Side-chain swaps in a nanobody against a bacterial nucleoside phosphorylase

The target was a bacterial pyrimidine/purine nucleoside phosphorylase. The site lay mostly on its β-strands, with a few adjoining loop residues. Every structure and outcome described here was computed, with no binding measured experimentally.

Target sequence: MIAVNEYFGGSVMSLGYTTAAGKSSVGVINEGEFEFGTSQHETMTLVEGQLEVLLPEAEAWQTYGPGEAFEVPAGASFQVKATAPVAYLCQYR

Starting nanobody: QVQLQESGGGLVQAGGSLRLSCAASGYIFSILNMGWYRQAPGKEREFVAAILDSGSTNYADSVKGRFTISRDNAKNTVYLQMNSLKPEDTAVYYCAAWLNDYPGELYWGQGTQVTVSS

Here is the predicted structure of the unmutated complex.
Amino acid sequence: MIAVNEYFGGSVMSLGYTTAAGKSSVGVINEGEFEFGTSQHETMTLVEGQLEVLLPEAEAWQTYGPGEAFEVPAGASFQVKATAPVAYLCQYR
Amino acid sequence: QVQLQESGGGLVQAGGSLRLSCAASGYIFSILNMGWYRQAPGKEREFVAAILDSGSTNYADSVKGRFTISRDNAKNTVYLQMNSLKPEDTAVYYCAAWLNDYPGELYWGQGTQVTVSS
Repeated sequence: MIAVNEYFGGSVMSLGYTTAAGKSSVGVINEGEFEFGTSQHETMTLVEGQLEVLLPEAEAWQTYGPGEAFEVPAGASFQVKATAPVAYLCQYR
Repeated sequence: QVQLQESGGGLVQAGGSLRLSCAASGYIFSILNMGWYRQAPGKEREFVAAILDSGSTNYADSVKGRFTISRDNAKNTVYLQMNSLKPEDTAVYYCAAWLNDYPGELYWGQGTQVTVSS
């Protein structure tokens, strides 16, 4: 029912779950640089820490902190950079 | 491990066409999402097009109407048909694959050069 997910050799870990509104995950991105592909539209909200993000077709990296969110369309990808661990909520709607 | 091999790059005049291919192995192709990305010298790698395992597609605005992504699950291959090529399409083109995961980890090919001369 609650899924435990491991990515990038344990550098990103999440707990996946389903609500009436759709799938969600909460997770931690450790220090590092990663690129994620999407299969559904996503909204990622930062809970703790600071994340630099390069969105699809963006010209520049943008920094997000706690309470801030960004969206990524389905069938795309985005890059992230973290200098310390970052906690997030991701909603797939 | 997913292994991806691109082919079909080359030199073409502006207004011309190329078709890129990417053969995938090491995983069940029909459940992979596939995409094409490109990187010009001195720039970040950018998204070009994707085709999901469902067959749904997405394109960067700069290529809509000119590029078409397709897949042949029997041949474990994804294609990028590039028409009406412009000099600004010059880049190394990379094939990518990812699963329907949360997040989806990307696997990359080696890249194939596309050069569009004016």

Residues were numbered sequentially along each chain, without an antibody numbering scheme. Each trial altered the incumbent, the best design so far. The starting nanobody could not be placed reliably on the target.

The first trial, W98I/Y102L in CDR3, weakened the modelled interaction. Neither version had a dependable binding position, so contacts could not explain the decline.

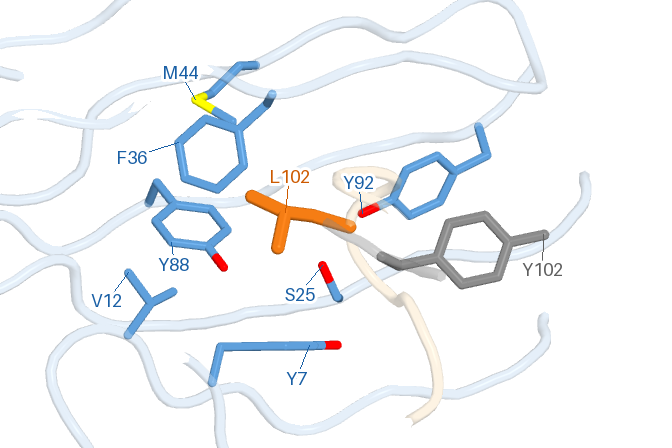
Y102L near target Y7, F36 and Y92, with the old side chain gray, the new one orange and target residues blue. These views use one predicted model apiece and draw its polar contacts as dashes; the text counts only contacts that most of the models share.

N33E/P103L made the modelled interaction much stronger and became the incumbent. The nanobody now settled into place, with E33 in CDR1 hydrogen-bonded to target S39. In CDR3, L103 packed against target Y7, F36 and Y92 and hydrogen-bonded to Y7 through its backbone. Leucine plausibly suited these aromatic neighbours and supplied the backbone NH that proline lacks, although neither swap was tested alone.

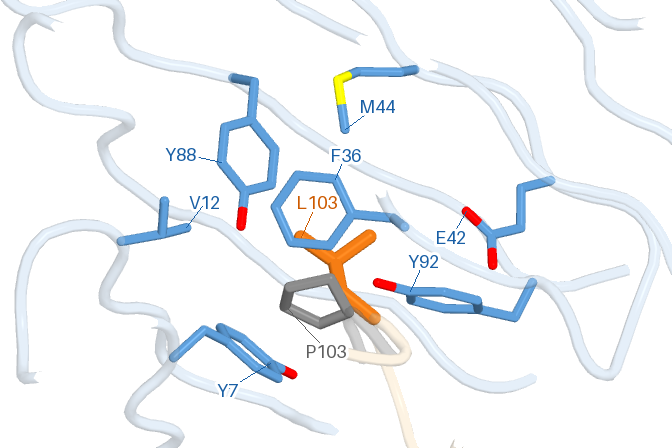
P103L among target Y7, F36, M44 and Y92.

With W98E, the modelled interaction became much weaker. The tryptophan had lain against target G37, T38 and G75 and hydrogen-bonded to the T38 backbone, whereas the variant had no reliable placement. Glycines leave the backbone exposed, which probably favored a broad ring over a charged carboxylate.

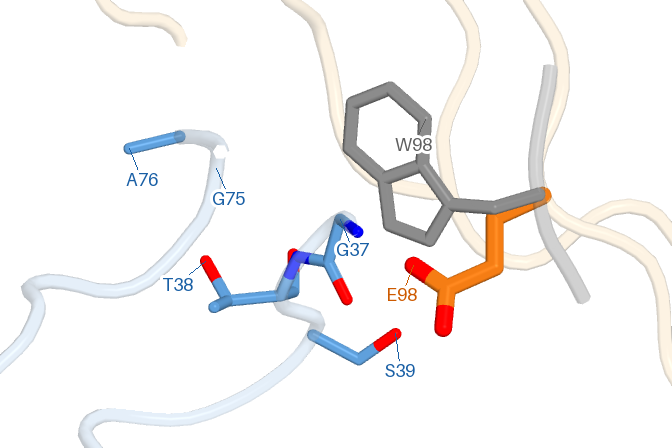
W98E laid onto the earlier pose, beside target G37, T38 and G75.

D101R in CDR3 also greatly weakened the modelled interaction. The aspartate had only grazed target N5 and S39, yet arginine left the binding position uncertain. Its bulk or positive charge may have been unwelcome, but the old contacts offered little explanation.

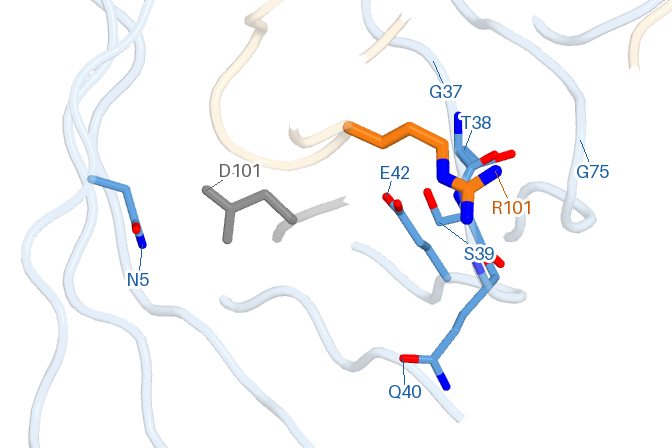
D101R laid onto the earlier pose, near target N5, S39 and E42.

S56D/L106I strengthened the modelled interaction, and both swaps were carried forward. Position 56 in CDR2 made no lasting target contact before or after. In CDR3, I106 kept the leucine's packing on target E35 and F36 and added G37, while binder W98 lost its contact with G75. Isoleucine's branching may have fitted the strand better, though its contribution was not isolated.

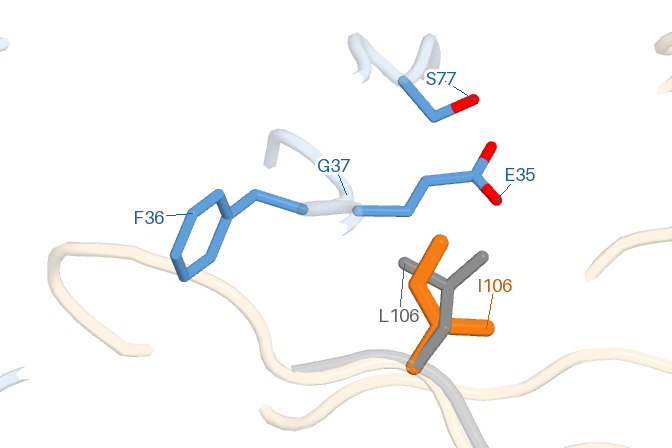
L106I beside target E35, F36 and G37.

The modelled interaction weakened sharply with N58Q/N100D. In CDR2, N58 had hydrogen-bonded to the target G75 backbone, but the longer glutamine only brushed A74 and G75. Position 100 in CDR3 stayed at the edge of target S39. A new salt bridge between binder R45 and target E35, and renewed W98 packing on G75, did not compensate. Asparagine's shorter reach may have mattered.

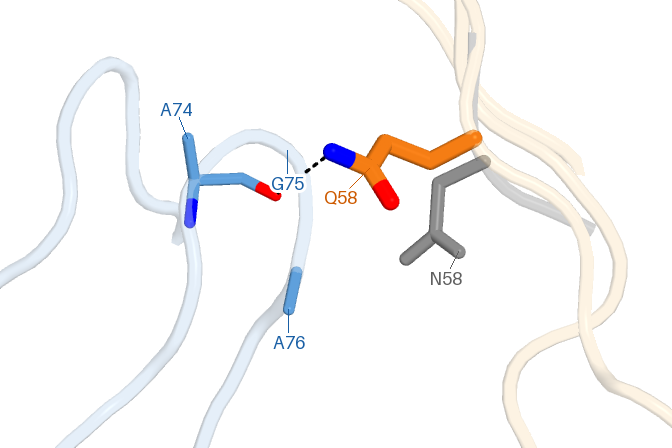
N58Q beside target A74, G75 and A76.

Y102K gave a much weaker modelled interaction. The tyrosine had packed across target N5, G16, K23, S24 and Y92, whereas lysine only skimmed N5, Y7, E42 and Y92. Binder L103 gained packing on target F78 and Y88, to no net benefit. The likely costs were the missing ring and a positive charge introduced near target K23.

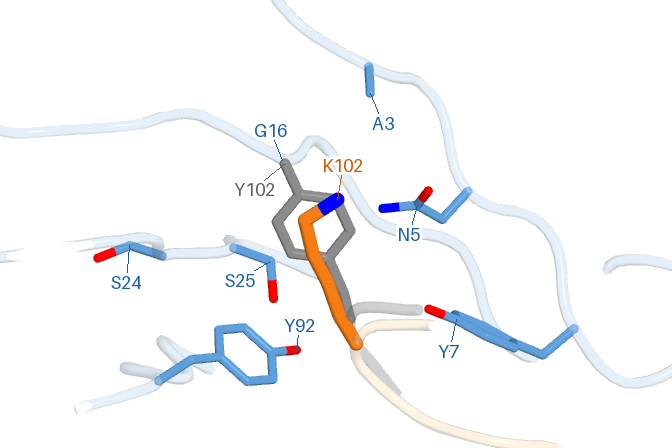
Y102K near target N5, Y7, G16, S24 and Y92.

After Y102F/G104D, the modelled interaction was far weaker, and the nanobody no longer docked convincingly. Phenylalanine kept the ring but dropped the hydroxyl, while aspartate replaced a CDR3 glycine whose backbone had hydrogen-bonded to that of target G37. A side chain might have crowded this close approach, but either swap could have been responsible.

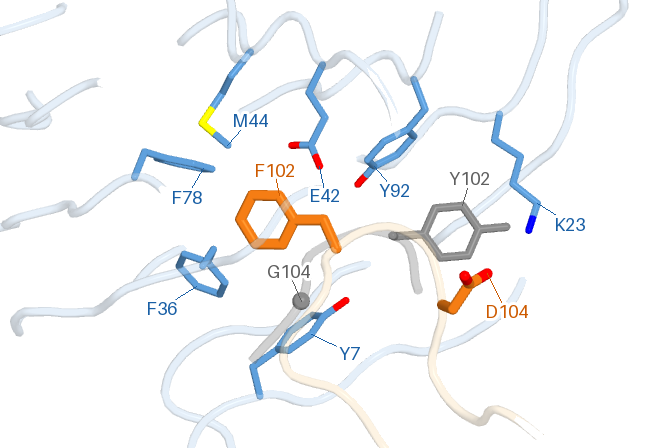
Y102F/G104D near target Y7, K23, F36 and Y92.

W98E/Y102I likewise weakened the modelled interaction severely, leaving no trustworthy placement. It removed both the ring lying on target G37 and T38 and the ring lying between N5 and Y92. Since W98E had been very damaging alone, the result said little about isoleucine.

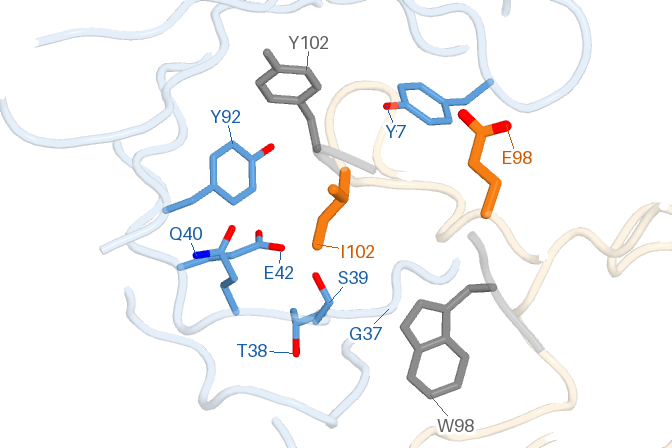
W98E/Y102I near target Y7, G37, T38 and Y92.

A50D/L52D in CDR2 left the modelled interaction much weaker and the binding position unresolved. Both original residues had packed on target G75, and L52 also on S39. Two neighbouring carboxylates would probably have been costly to shield from water there, and might have repelled each other.

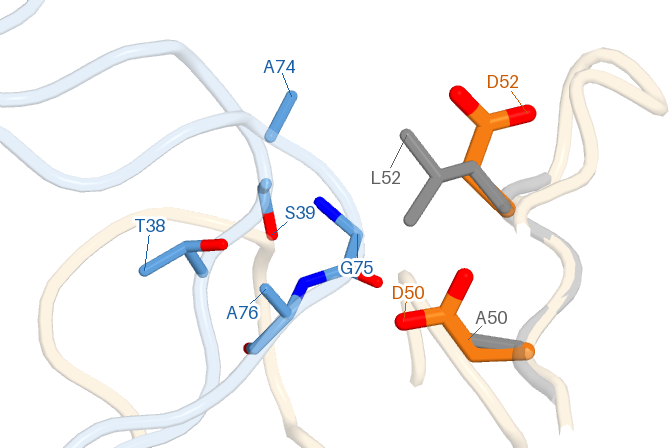
A50D/L52D laid onto the earlier pose, beside target S39 and G75.

A large weakening of the modelled interaction followed L52I/L103Y, with no dependable docking. L52 had rested on target S39 and G75, and L103 among Y7, F36, M44 and Y92. Tyrosine may have been too large or polar for that hydrophobic cluster, although the altered branching at 52 could also have contributed.

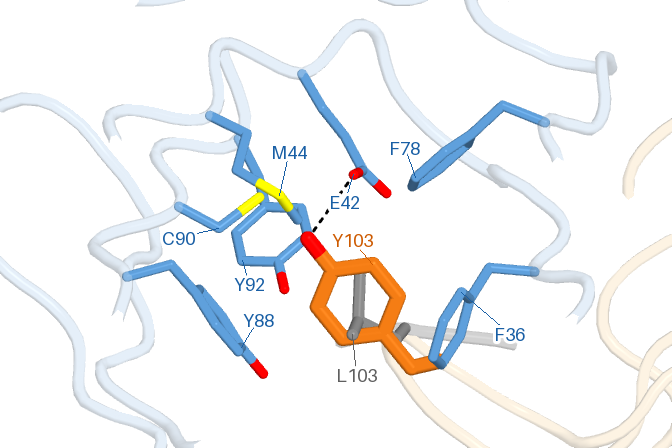
L103Y near target F36, M44, Y88 and Y92.

L99I/Y102A weakened the modelled interaction. Position 99 in CDR3 remained marginal to target S39, while alanine kept only Y92 of the tyrosine's packing partners. Binder L103 picked up target F78. The lost ring seemed the likelier cause, though the swaps were not separated.

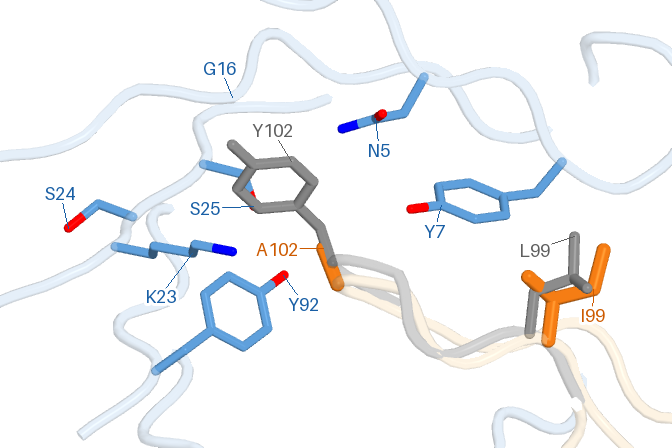
Y102A, from L99I/Y102A, near target N5, K23, S24 and Y92.

Y102D also produced a weaker modelled interaction. Aspartate hydrogen-bonded to target N5, formed a salt bridge with K23 and packed on Y92, and binder N100 gained a hydrogen bond to target S39. The decline was milder than with lysine, consistent with K23 preferring an opposite charge. Even so, the new polar bonds apparently could not replace the tyrosine's broad coverage.

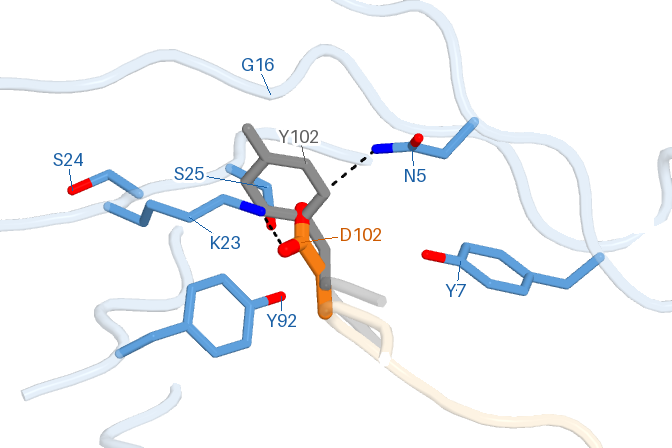
Y102D beside target N5, K23 and Y92.

Under A50K/I106V, the modelled interaction grew much weaker and the placement became unreliable. Lysine put a long, charged chain where alanine had sat against target G75, and valine shortened the side chain covering E35, F36 and G37. Crowding at the first position and thinner packing at the second were both plausible.

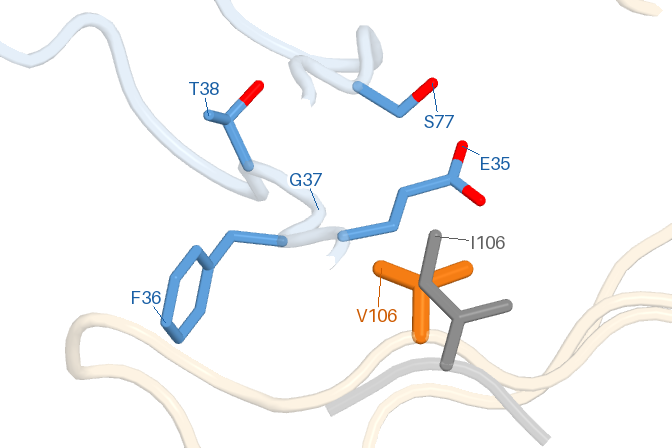
I106V beside target E35, F36 and G37.

I28P in CDR1 strengthened the modelled interaction and joined the incumbent. Neither residue touched the target consistently, so contacts did not explain the gain. Proline may have stiffened the loop in a useful shape.

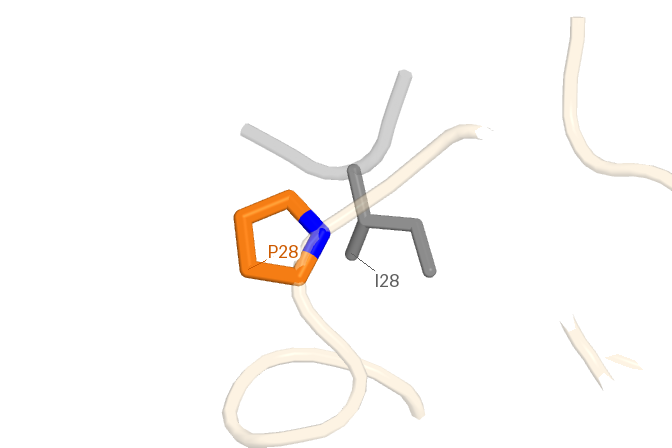
I28P with the old binder laid onto the new pose, and no target residue close enough to be drawn.

E33T/E105D weakened the modelled interaction greatly. T33 kept a hydrogen bond to target S39 but lost the packing there. In CDR3, E105 had packed on target Y7 and F8 and hydrogen-bonded to the F8 backbone, whereas aspartate scarcely reached F8. Extra packing by binder W98 and N100 did not compensate. The shorter acid was a plausible but unproven cause.

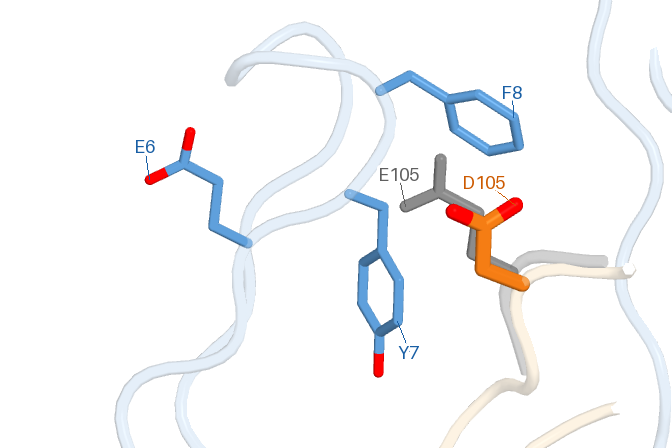
E105D near target Y7 and F8.

The single swap E105I made the modelled interaction weaker. Isoleucine preserved packing on target Y7 and F8 but lost the hydrogen bond. Elsewhere, binder L103 lost contact with target M44 and W98 regained G75. As with aspartate, this suggested that the position needed both glutamate's length and its polar tip.

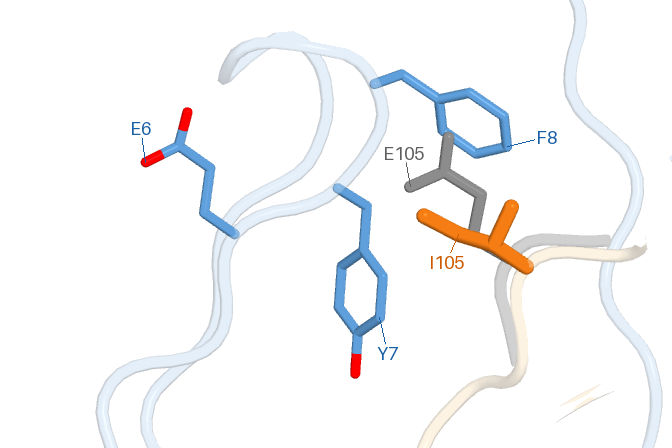
E105I beside target Y7 and F8.

E33A/D101N left the modelled interaction essentially unchanged, and the incumbent stayed. Alanine gave up the hydrogen bond to target S39, while N101 remained peripheral to N5 and K23. Binder N100 gained packing on target S39, and framework Y37 on target S77. Neither acid appeared indispensable, although opposing effects could have cancelled.

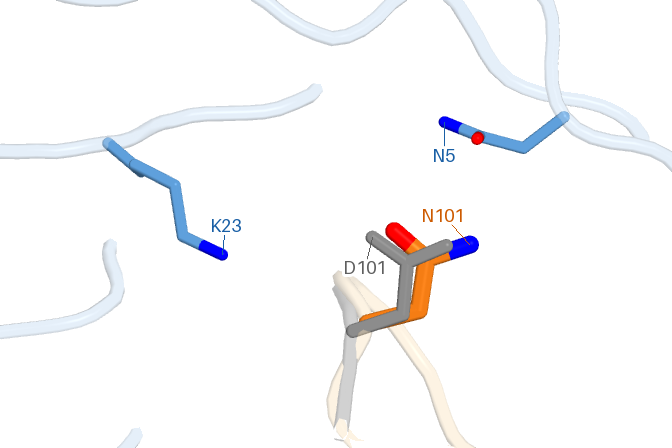
D101N near target N5 and K23.

The best design overall carried I28P/N33E/S56D/P103L/L106I. Its modelled interaction was much stronger than at the start, and its interface was confidently predicted.

Final nanobody: QVQLQESGGGLVQAGGSLRLSCAASGYPFSILEMGWYRQAPGKEREFVAAILDSGDTNYADSVKGRFTISRDNAKNTVYLQMNSLKPEDTAVYYCAAWLNDYLGEIYWGQGTQVTVSS

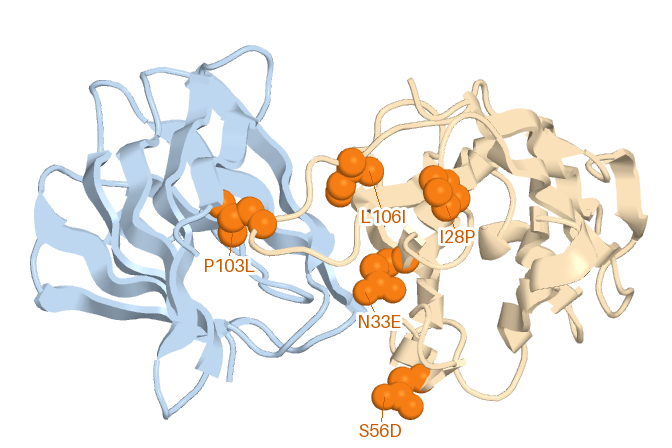
The final complex, with the target pale blue, the binder pale orange and side chains differing from the start as orange spheres.

The predictions favored an interface carried mainly by CDR3. Its preferred residues were W98 on target G37 and T38, Y102 across N5, G16, K23, S24 and Y92, and a medium-sized hydrophobe, L103, against Y7, F36 and M44. G104 paired with the target G37 backbone, the long, polar E105 reached the F8 backbone, and I106 covered E35 to G37. Around target G75, the favored CDR2 had a small A50, a nonpolar L52 and a short amide, N58. Framework Y37 and W108 added contacts with target S77 and E35 but were never varied. Proline was favored at binder position 28, away from the interface, and position 33 appeared more tolerant than the core.

The predictions argued most directly against glutamate at 98, arginine at 101, either charge at 102 and isoleucine at 105. With less certainty, because the swaps came in pairs, they also disfavored charges at 50, 52 and 104, tyrosine at 103, a longer amide at 58 and shorter side chains at 105 and 106.